The binder covers a patch of a Spirochaetota glutaredoxin that runs from the Cys-Gly-Phe-Cys motif at the start of a helix, across neighbouring loops, to a short strand. This surface offers exposed hydrophobic side chains, backbone groups free to hydrogen-bond, and charged residues at its edges. The binder is a nanobody, numbered sequentially along its chain rather than by an antibody scheme. All structures and binding effects described here are computed predictions, not laboratory measurements.

Target sequence: MWGKKTKQPQGSPLESIPFTTVEGHQATQPLTVFALSTCGFCRRAITFLNDSGVAYRYVYMDKLDKPSQDAVRAYVKQTFHTMLSYPFLCIGEDDYLTGFIRASWEKELGNG

Starting nanobody: EVQLVESGGGLVQAGGSLRLSCVASGITDGLYQMAWYRQPPGNERDWVATIYEEETDYADSVKGRFTVSRDNAKNTLYLQMNSLEPEDTATYYCWDNYRQIWGQGTLVTVSS

This is the structural model for those sequences.
């Protein structure tokens, strides 16, 4: 078994979503952010990730067409058993953080 | 055990104002990051405003018209809505990010 939780693609339901990929050092699990382009706390979360140097991908939900938005909402509900709120950080498919609280996000990334 | 109860919704004419309240009951350690979301009829729940500590942020569509605030002594979150437009018609939900709970919602109807 290869390092599937850190190297495997995020689920097939998101295959058509036009993520922006940010290069960096690999976290223990793949990182995906769902954000809004008009949300200040979302911008702070993305800036924090950029400053940390970690590899991640993100997409702005407000830039997606409706079928893509519905797919993301369904994915979050089925995978993490919660309703999408912003910013939403997927940590592989095992865990998540939502809302930007710097201390919480620092703690999560430090344990890689 | 912890519940969020919104109130203050109702019918208002365009250009009018309303103040929504969200009382958090059953808490002993205060409010942290809180937010307002709204769900227009037939649509998905959209972000409106977030407050964390002394920082606030707003969706572009409400910026300058809505103000989020809180009273920690009463464990209450507020949304002051001014210059209301028919497009503000929605059920408004309180979101407690730390506790991951939603309120029941309060309906705001803005008539032209």
């Amino acid at each position: 078994m290869w390092g599937k939780k850190t190297k495997q693609p995020q689920g097939s339901p998101l295959e058509s979503i036009p993520f922006t990929t940010v290069e960096g050092h690999q976290a223990t699990q793949p990182l995906t952010v769902f954000a809004l382009s008009t949300c200040g706390f979302c911008r702070r979360a993305i800036t924090f990730l950029n400053d940390s140097g970690v590899a991640y991908r993100y997409v702005y939900m407000d830039k997606l067409d409706k079928p893509s938005q519905d797919a993301v909402r369904a994915y979050v509900k089925q995978t993490f058993h919660t309703m999408l709120s912003y910013p939403f950080l997927c940590i592989g498919e095992d865990d998540y953080l939502t809302g930007f609280i710097r201390a919480s996000w620092e703690k999560e990334l430090g344990n890689g | 055990e912890v519940q969020l109860v919104e109130s203050g919704g109702g019918l208002v004419q365009a250009g009018g104002s309303l103040r929504l309240s969200c009382v958090a009951s059953g808490i002993t350690d205060g409010l942290y990051q809180m937010a307002w979301y709204r769900q227009p009829p037939g649509n998905e729940r959209d972000w409106v405003a977030t407050i964390y500590e002394e920082e606030t942020d707003y969706a572009d569509s409400v910026k300058g018209r809505f103000t989020v605030s809180r009273d920690n002594a009463k464990n209450t979150l507020y949304l002051q809505m001014n210059s209301l437009e028919p497009e503000d018609t929605a059920t408004y939900y309180c979101w407690d990010n730390y506790r991951q709970i939603w309120g029941q919602g309060t309906l705001v109807t803005v008539s032209s």

At the start, the nanobody's CDR2 gathers around the target's F41, while CDR1 and CDR3 meet the target near G99. The framework also takes part, with Y37 hydrogen-bonding to the backbone of target Y86 and W47 lying against target L36, C39 and Y86. Every mutation is in the nanobody, and each variant is compared with the reference, the best design up to that point.

## Valine at 52

What does Y52V do to CDR2? The variant is predicted to bind worse. Y52 rests against the target's F41, and a short, branched valine may be unable to replace that contact between rings. The variant has no reliable placement on the target, so this is only an inference.

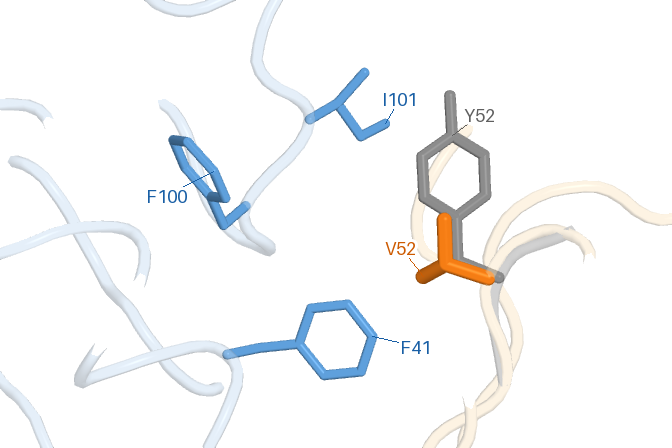
Y52V is overlaid on the reference pose near target F41, F100 and I101, with the old side chain gray, the new one orange and target residues blue. Throughout, dashed lines are the polar contacts of just the one model drawn; the description keeps to bonds found in a majority of the models.

## Tyrosine at 57

How does the nanobody respond to D57Y? Predicted affinity falls. D57, in CDR2, hydrogen-bonds to the backbone of target G40 and F41. A carboxylate suits the exposed NH groups at the start of a helix, and tyrosine probably cannot take over that role, though its position is unresolved.

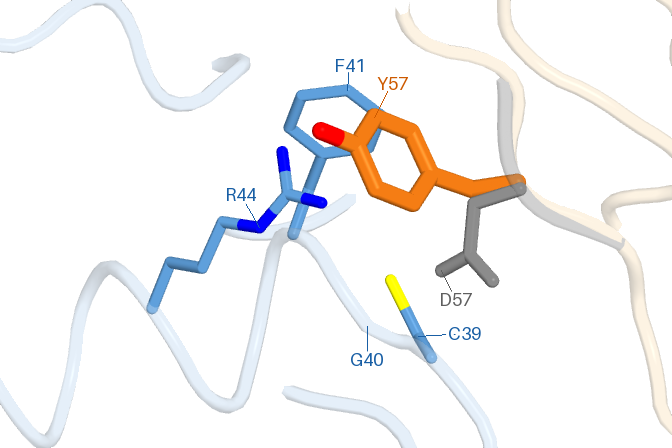
D57Y is drawn on the reference pose beside target C39, G40, F41 and R44.

## Leucines and a tryptophan

What follows from combining Q33L, T50L and D57W? The set is predicted to be deleterious, and no dependable structure emerges. In the reference, Q33 hydrogen-bonds to the backbone of target F100, T50 touches target F41, and D57 engages the helix backbone. The new side chains give up those polar groups, but their individual effects cannot be separated.

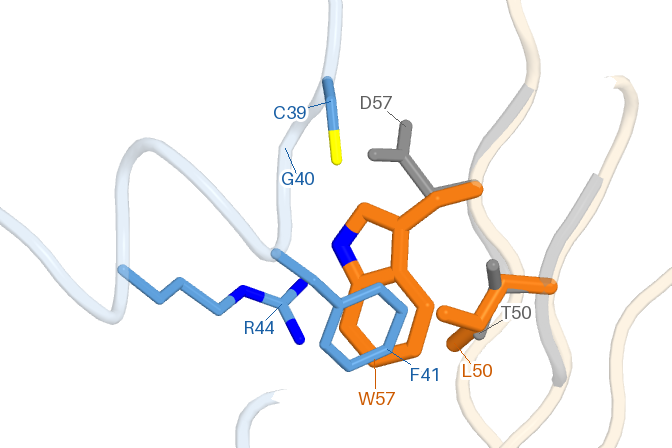
D57W and T50L are superimposed on the reference pose near target G40 and F41.

## Glutamine at 97

Does the extra methylene of N97Q matter? It does, as the variant is predicted to bind worse. N97, in CDR3, sits against the target's G99. A glycine lets a partner come close to the backbone, so a longer side chain may be hard to accommodate, although the binding mode remains uncertain.

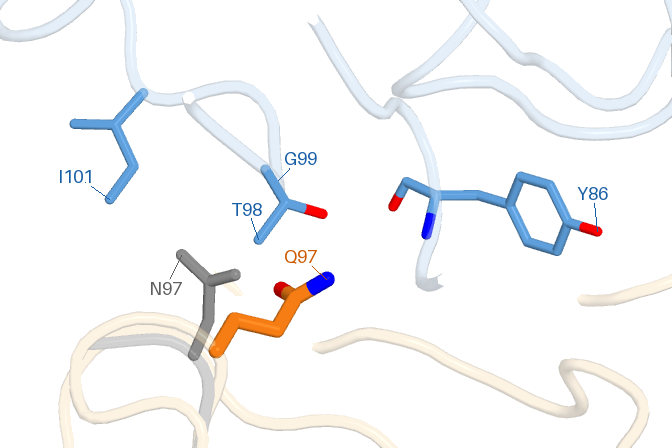
N97Q is overlaid on the reference pose beside target T98, G99 and I101.

## Tryptophan at 52

What about the larger ring of Y52W? Predicted affinity drops. Tryptophan could in principle meet target F41 as tyrosine does, yet the variant cannot be placed with confidence. Since valine also loses ground, shape may matter more here than the amount of hydrophobic surface.

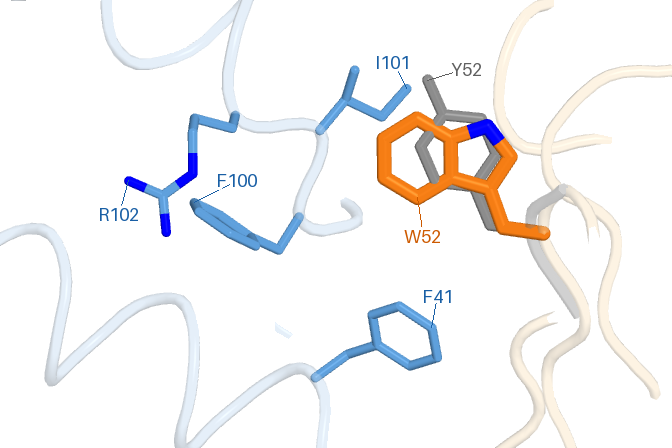
Y52W is shown on the reference pose with target F41, F100, I101 and R102.

## Histidine at 57

How does D57H compare with the reference? It is predicted to bind worse, with no trustworthy pose. Histidine can hydrogen-bond, but it is bulkier than aspartate and lacks the negative charge. As with tyrosine, the likely cost is D57's hold on the backbone of target G40 and F41.

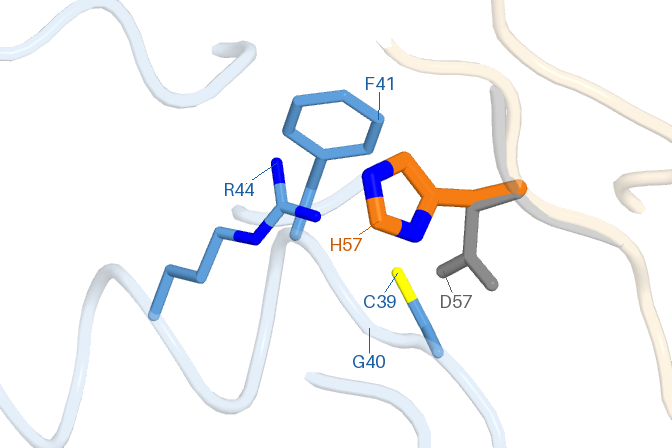
D57H is set on the reference pose next to target C39, G40, F41 and R44.

## Methionine at 33

What happens in CDR1 with Q33M? The mutation is predicted to be beneficial. Q33 touches target G99 and hydrogen-bonds to the backbone of target F100. M33 gives up that bond but nestles against target F41, G99, F100 and I101, suggesting that a flexible, nonpolar chain suits this hydrophobic patch better than an amide. Q33M is carried forward in the new reference.

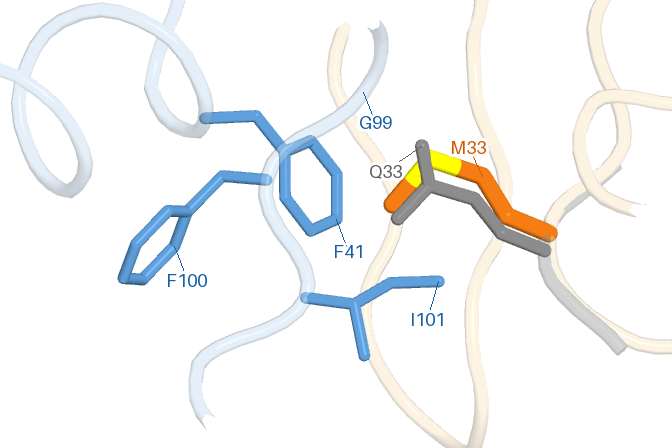
Q33M is shown among target F41, G99, F100 and I101.

## Changes at 55, 57 and 58

What is the joint effect of E55H, D57L and Y58F? Predicted affinity falls sharply. In the reference, E55 forms a salt bridge with target R44, D57 bonds to the backbone of target G40, and Y58 only grazes target T38. Losing both carboxylates is a plausible cause, but no reliable structure confirms it.

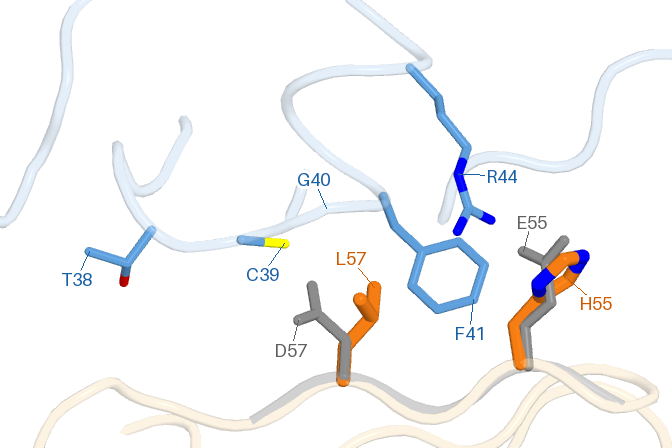
D57L and E55H are overlaid on the reference pose near target G40, F41 and R44.

## Changes at 52, 55 and 100

Where do Y52F, E55Y and Q100N lead? This variant is predicted to bind far worse, and its placement is uncertain. Phenylalanine keeps the ring that meets target F41 and I101. However, tyrosine cannot form E55's salt bridge to target R44, and asparagine may be too short for Q100's hydrogen bond to target Y96. Any of the changes could contribute.

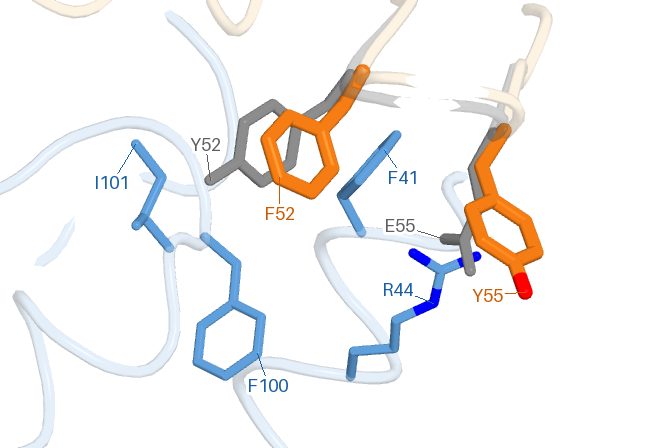
Y52F and E55Y are drawn on the reference pose with target F41, R44 and I101.

## Changes at 52, 57 and 95

How do Y52L, D57N and W95H fare together? They are predicted to be strongly deleterious. They alter the nanobody's contacts with target F41 and I101, with the G40 backbone and with S85, respectively. Asparagine keeps aspartate's shape without its charge, which might weaken the backbone bond, but with no settled pose the cause stays open.

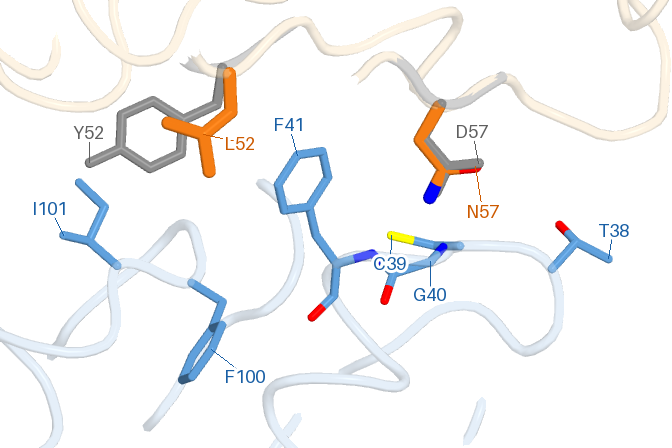
D57N and Y52L are superimposed on the reference pose near target G40, F41 and I101.

## Changes at 52, 95 and 97

What comes of Y52S, W95Q and N97S? The variant is predicted to bind far better. S52 still touches target F41, though no longer I101. Q95 hydrogen-bonds to target S85, where tryptophan only leaned against it, and S97 rests on target T98 in place of N97's bond to that residue's backbone.

Other contacts rearrange too. The nanobody's Y98 meets target I101, its W102 hydrogen-bonds to target T82, and its Q100 now bonds to the backbone of target Y96, while D60 leaves target T38. Smaller side chains may let CDR3 settle more snugly, but no single mutation can take the credit. All three join M33 in the new reference.

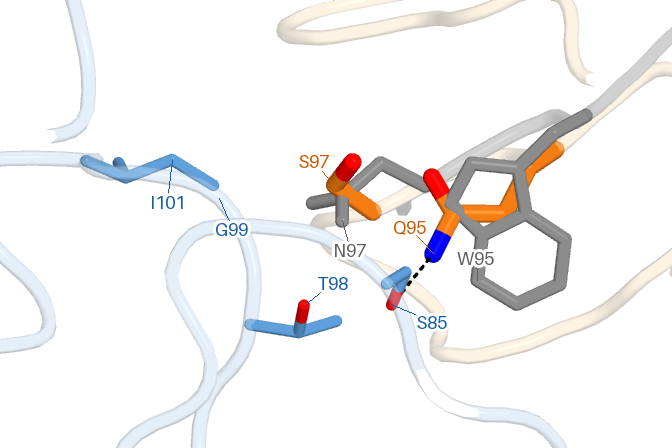
N97S and W95Q are shown with target S85, T98, G99 and I101.

## Changes at 55, 57 and 95

What do E55Y, D57N and Q95S make of this interface? Predicted affinity falls steeply, and no convincing pose is found. The mutations remove the charge paired with target R44, neutralize the group bonded to target G40, and shorten the side chain reaching target S85. Several polar links are probably weakened at once.

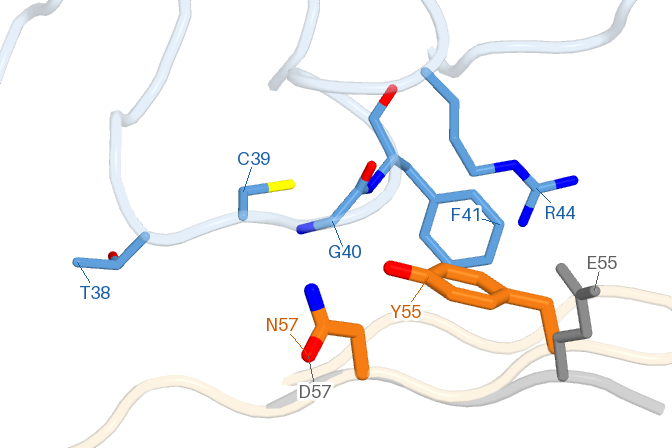
E55Y and D57N are overlaid on the reference pose beside target G40, F41 and R44.

## Threonine at 52

Does the added methyl group of S52T make a difference? Yes, the variant is predicted to bind worse. Both residues touch target F41, so the contacts do not explain the loss. Threonine and valine both branch next to the backbone, a shape that may sit poorly here.

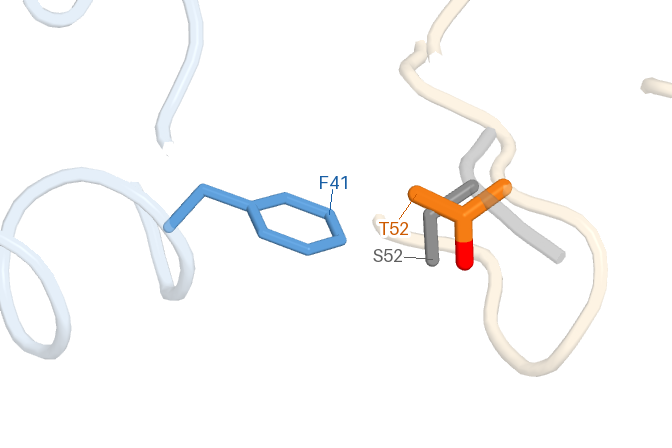
S52T is shown next to target F41.

## Changes at 52, 55 and 56

How does CDR2 take S52P, E55D and T56W? The combination is predicted to be highly deleterious. Proline constrains the backbone where S52 meets target F41, aspartate shortens the reach toward target R44, and tryptophan adds bulk where T56 just brushes F41. Without a reliable pose, each remains only a possible cause.

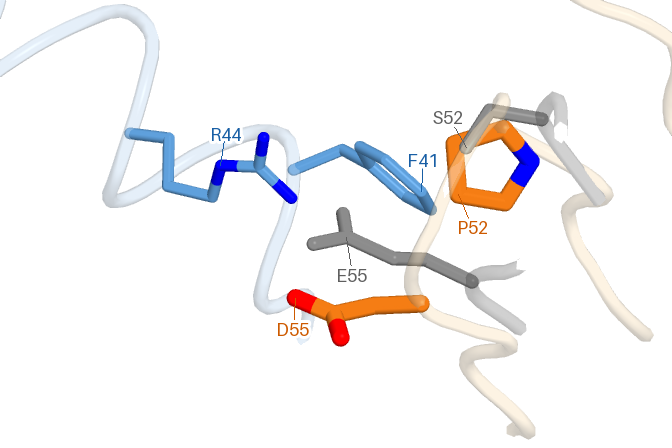
E55D and S52P are drawn on the reference pose with target F41 and R44.

## Serine at 50

What does removing a methyl group with T50S do? Predicted affinity falls a long way. S50 still touches target F41, but the nanobody's Q100 loses its hydrogen bond to the backbone of target Y96. Threonine's shape may help seat the whole nanobody, though the local contacts do not account for so large an effect.

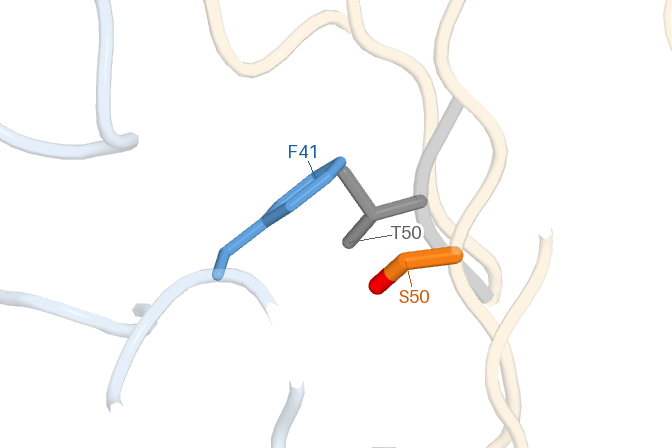
T50S is shown beside target F41.

## Changes at 55, 56 and 100

What results from E55Y, T56E and Q100I? The variant is predicted to bind much worse, and its pose shifts. Y55 lies against target F41 instead of pairing with R44, while E56 and I100 find no lasting partner. Isoleucine's side chain cannot make Q100's hydrogen bond to target Y96, and the contacts of S97 with target T98 and W102 with target T82 also vanish. The lost polar links may have held the nanobody in register.

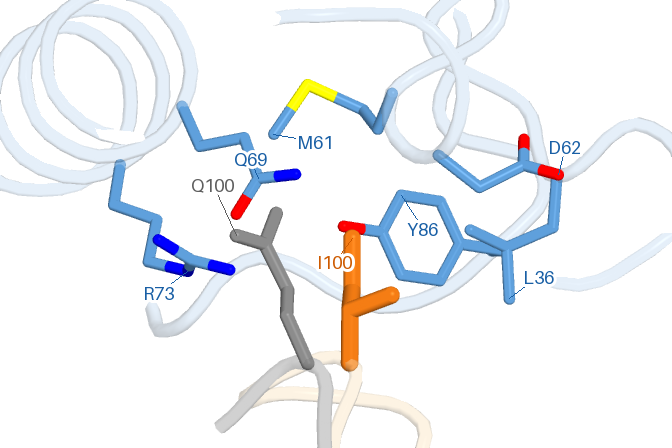
Q100I is shown with the earlier binder laid onto the new pose, near target L36, Q69, R73 and Y86.

## Methionine at 98

How does CDR3 respond to Y98M? The mutation is predicted to be strongly deleterious. M98 still contacts target I101, but the nanobody's W102 loses its hydrogen bond to target T82. New salt bridges from the nanobody's E44 to target K66 and R73 do not compensate. The rigid tyrosine ring may brace CDR3 in a way that methionine cannot.

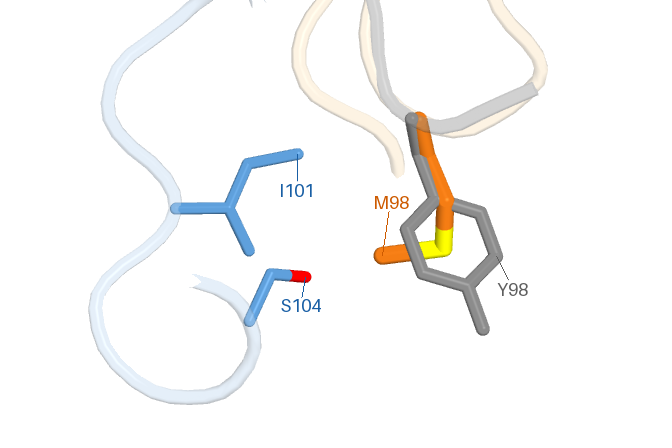
Y98M is shown near target I101 and S104.

## What this target wants

The best design carries Q33M, Y52S, W95Q and N97S. It has a confidently modelled interface and is predicted to bind far better than the starting nanobody.

Final nanobody: EVQLVESGGGLVQAGGSLRLSCVASGITDGLYMMAWYRQPPGNERDWVATISEEETDYADSVKGRFTVSRDNAKNTLYLQMNSLEPEDTATYYCQDSYRQIWGQGTLVTVSS

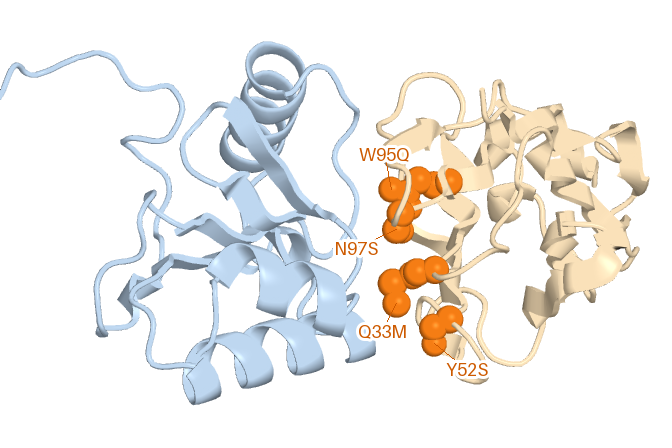
The final complex is shown with the target pale blue, the binder pale orange and the side chains that differ from the start as orange spheres.

The predictions favor a flexible, nonpolar methionine at binder position 33, covering target F41 and G99 through I101. Around F41 they favor threonine at 50 and aspartate at 57, the latter bonded to the backbone of target G40. Glutamate at 55 pairs with target R44, and every variant replacing it fares poorly, though always alongside other mutations.

Serine at 52, glutamine at 95 and serine at 97 are favored as a set. With them, binder Y98 covers target I101, Q100 bonds to target Y96, and W102 bonds to target T82. The framework's Y37, R45 and W47 also contact the target, but their importance is untested.

The predictions argue against rings at 57, valine, threonine or tryptophan at 52, glutamine at 97, serine at 50 and methionine at 98. Overall they favor close-fitting side chains and intact polar links over added bulk.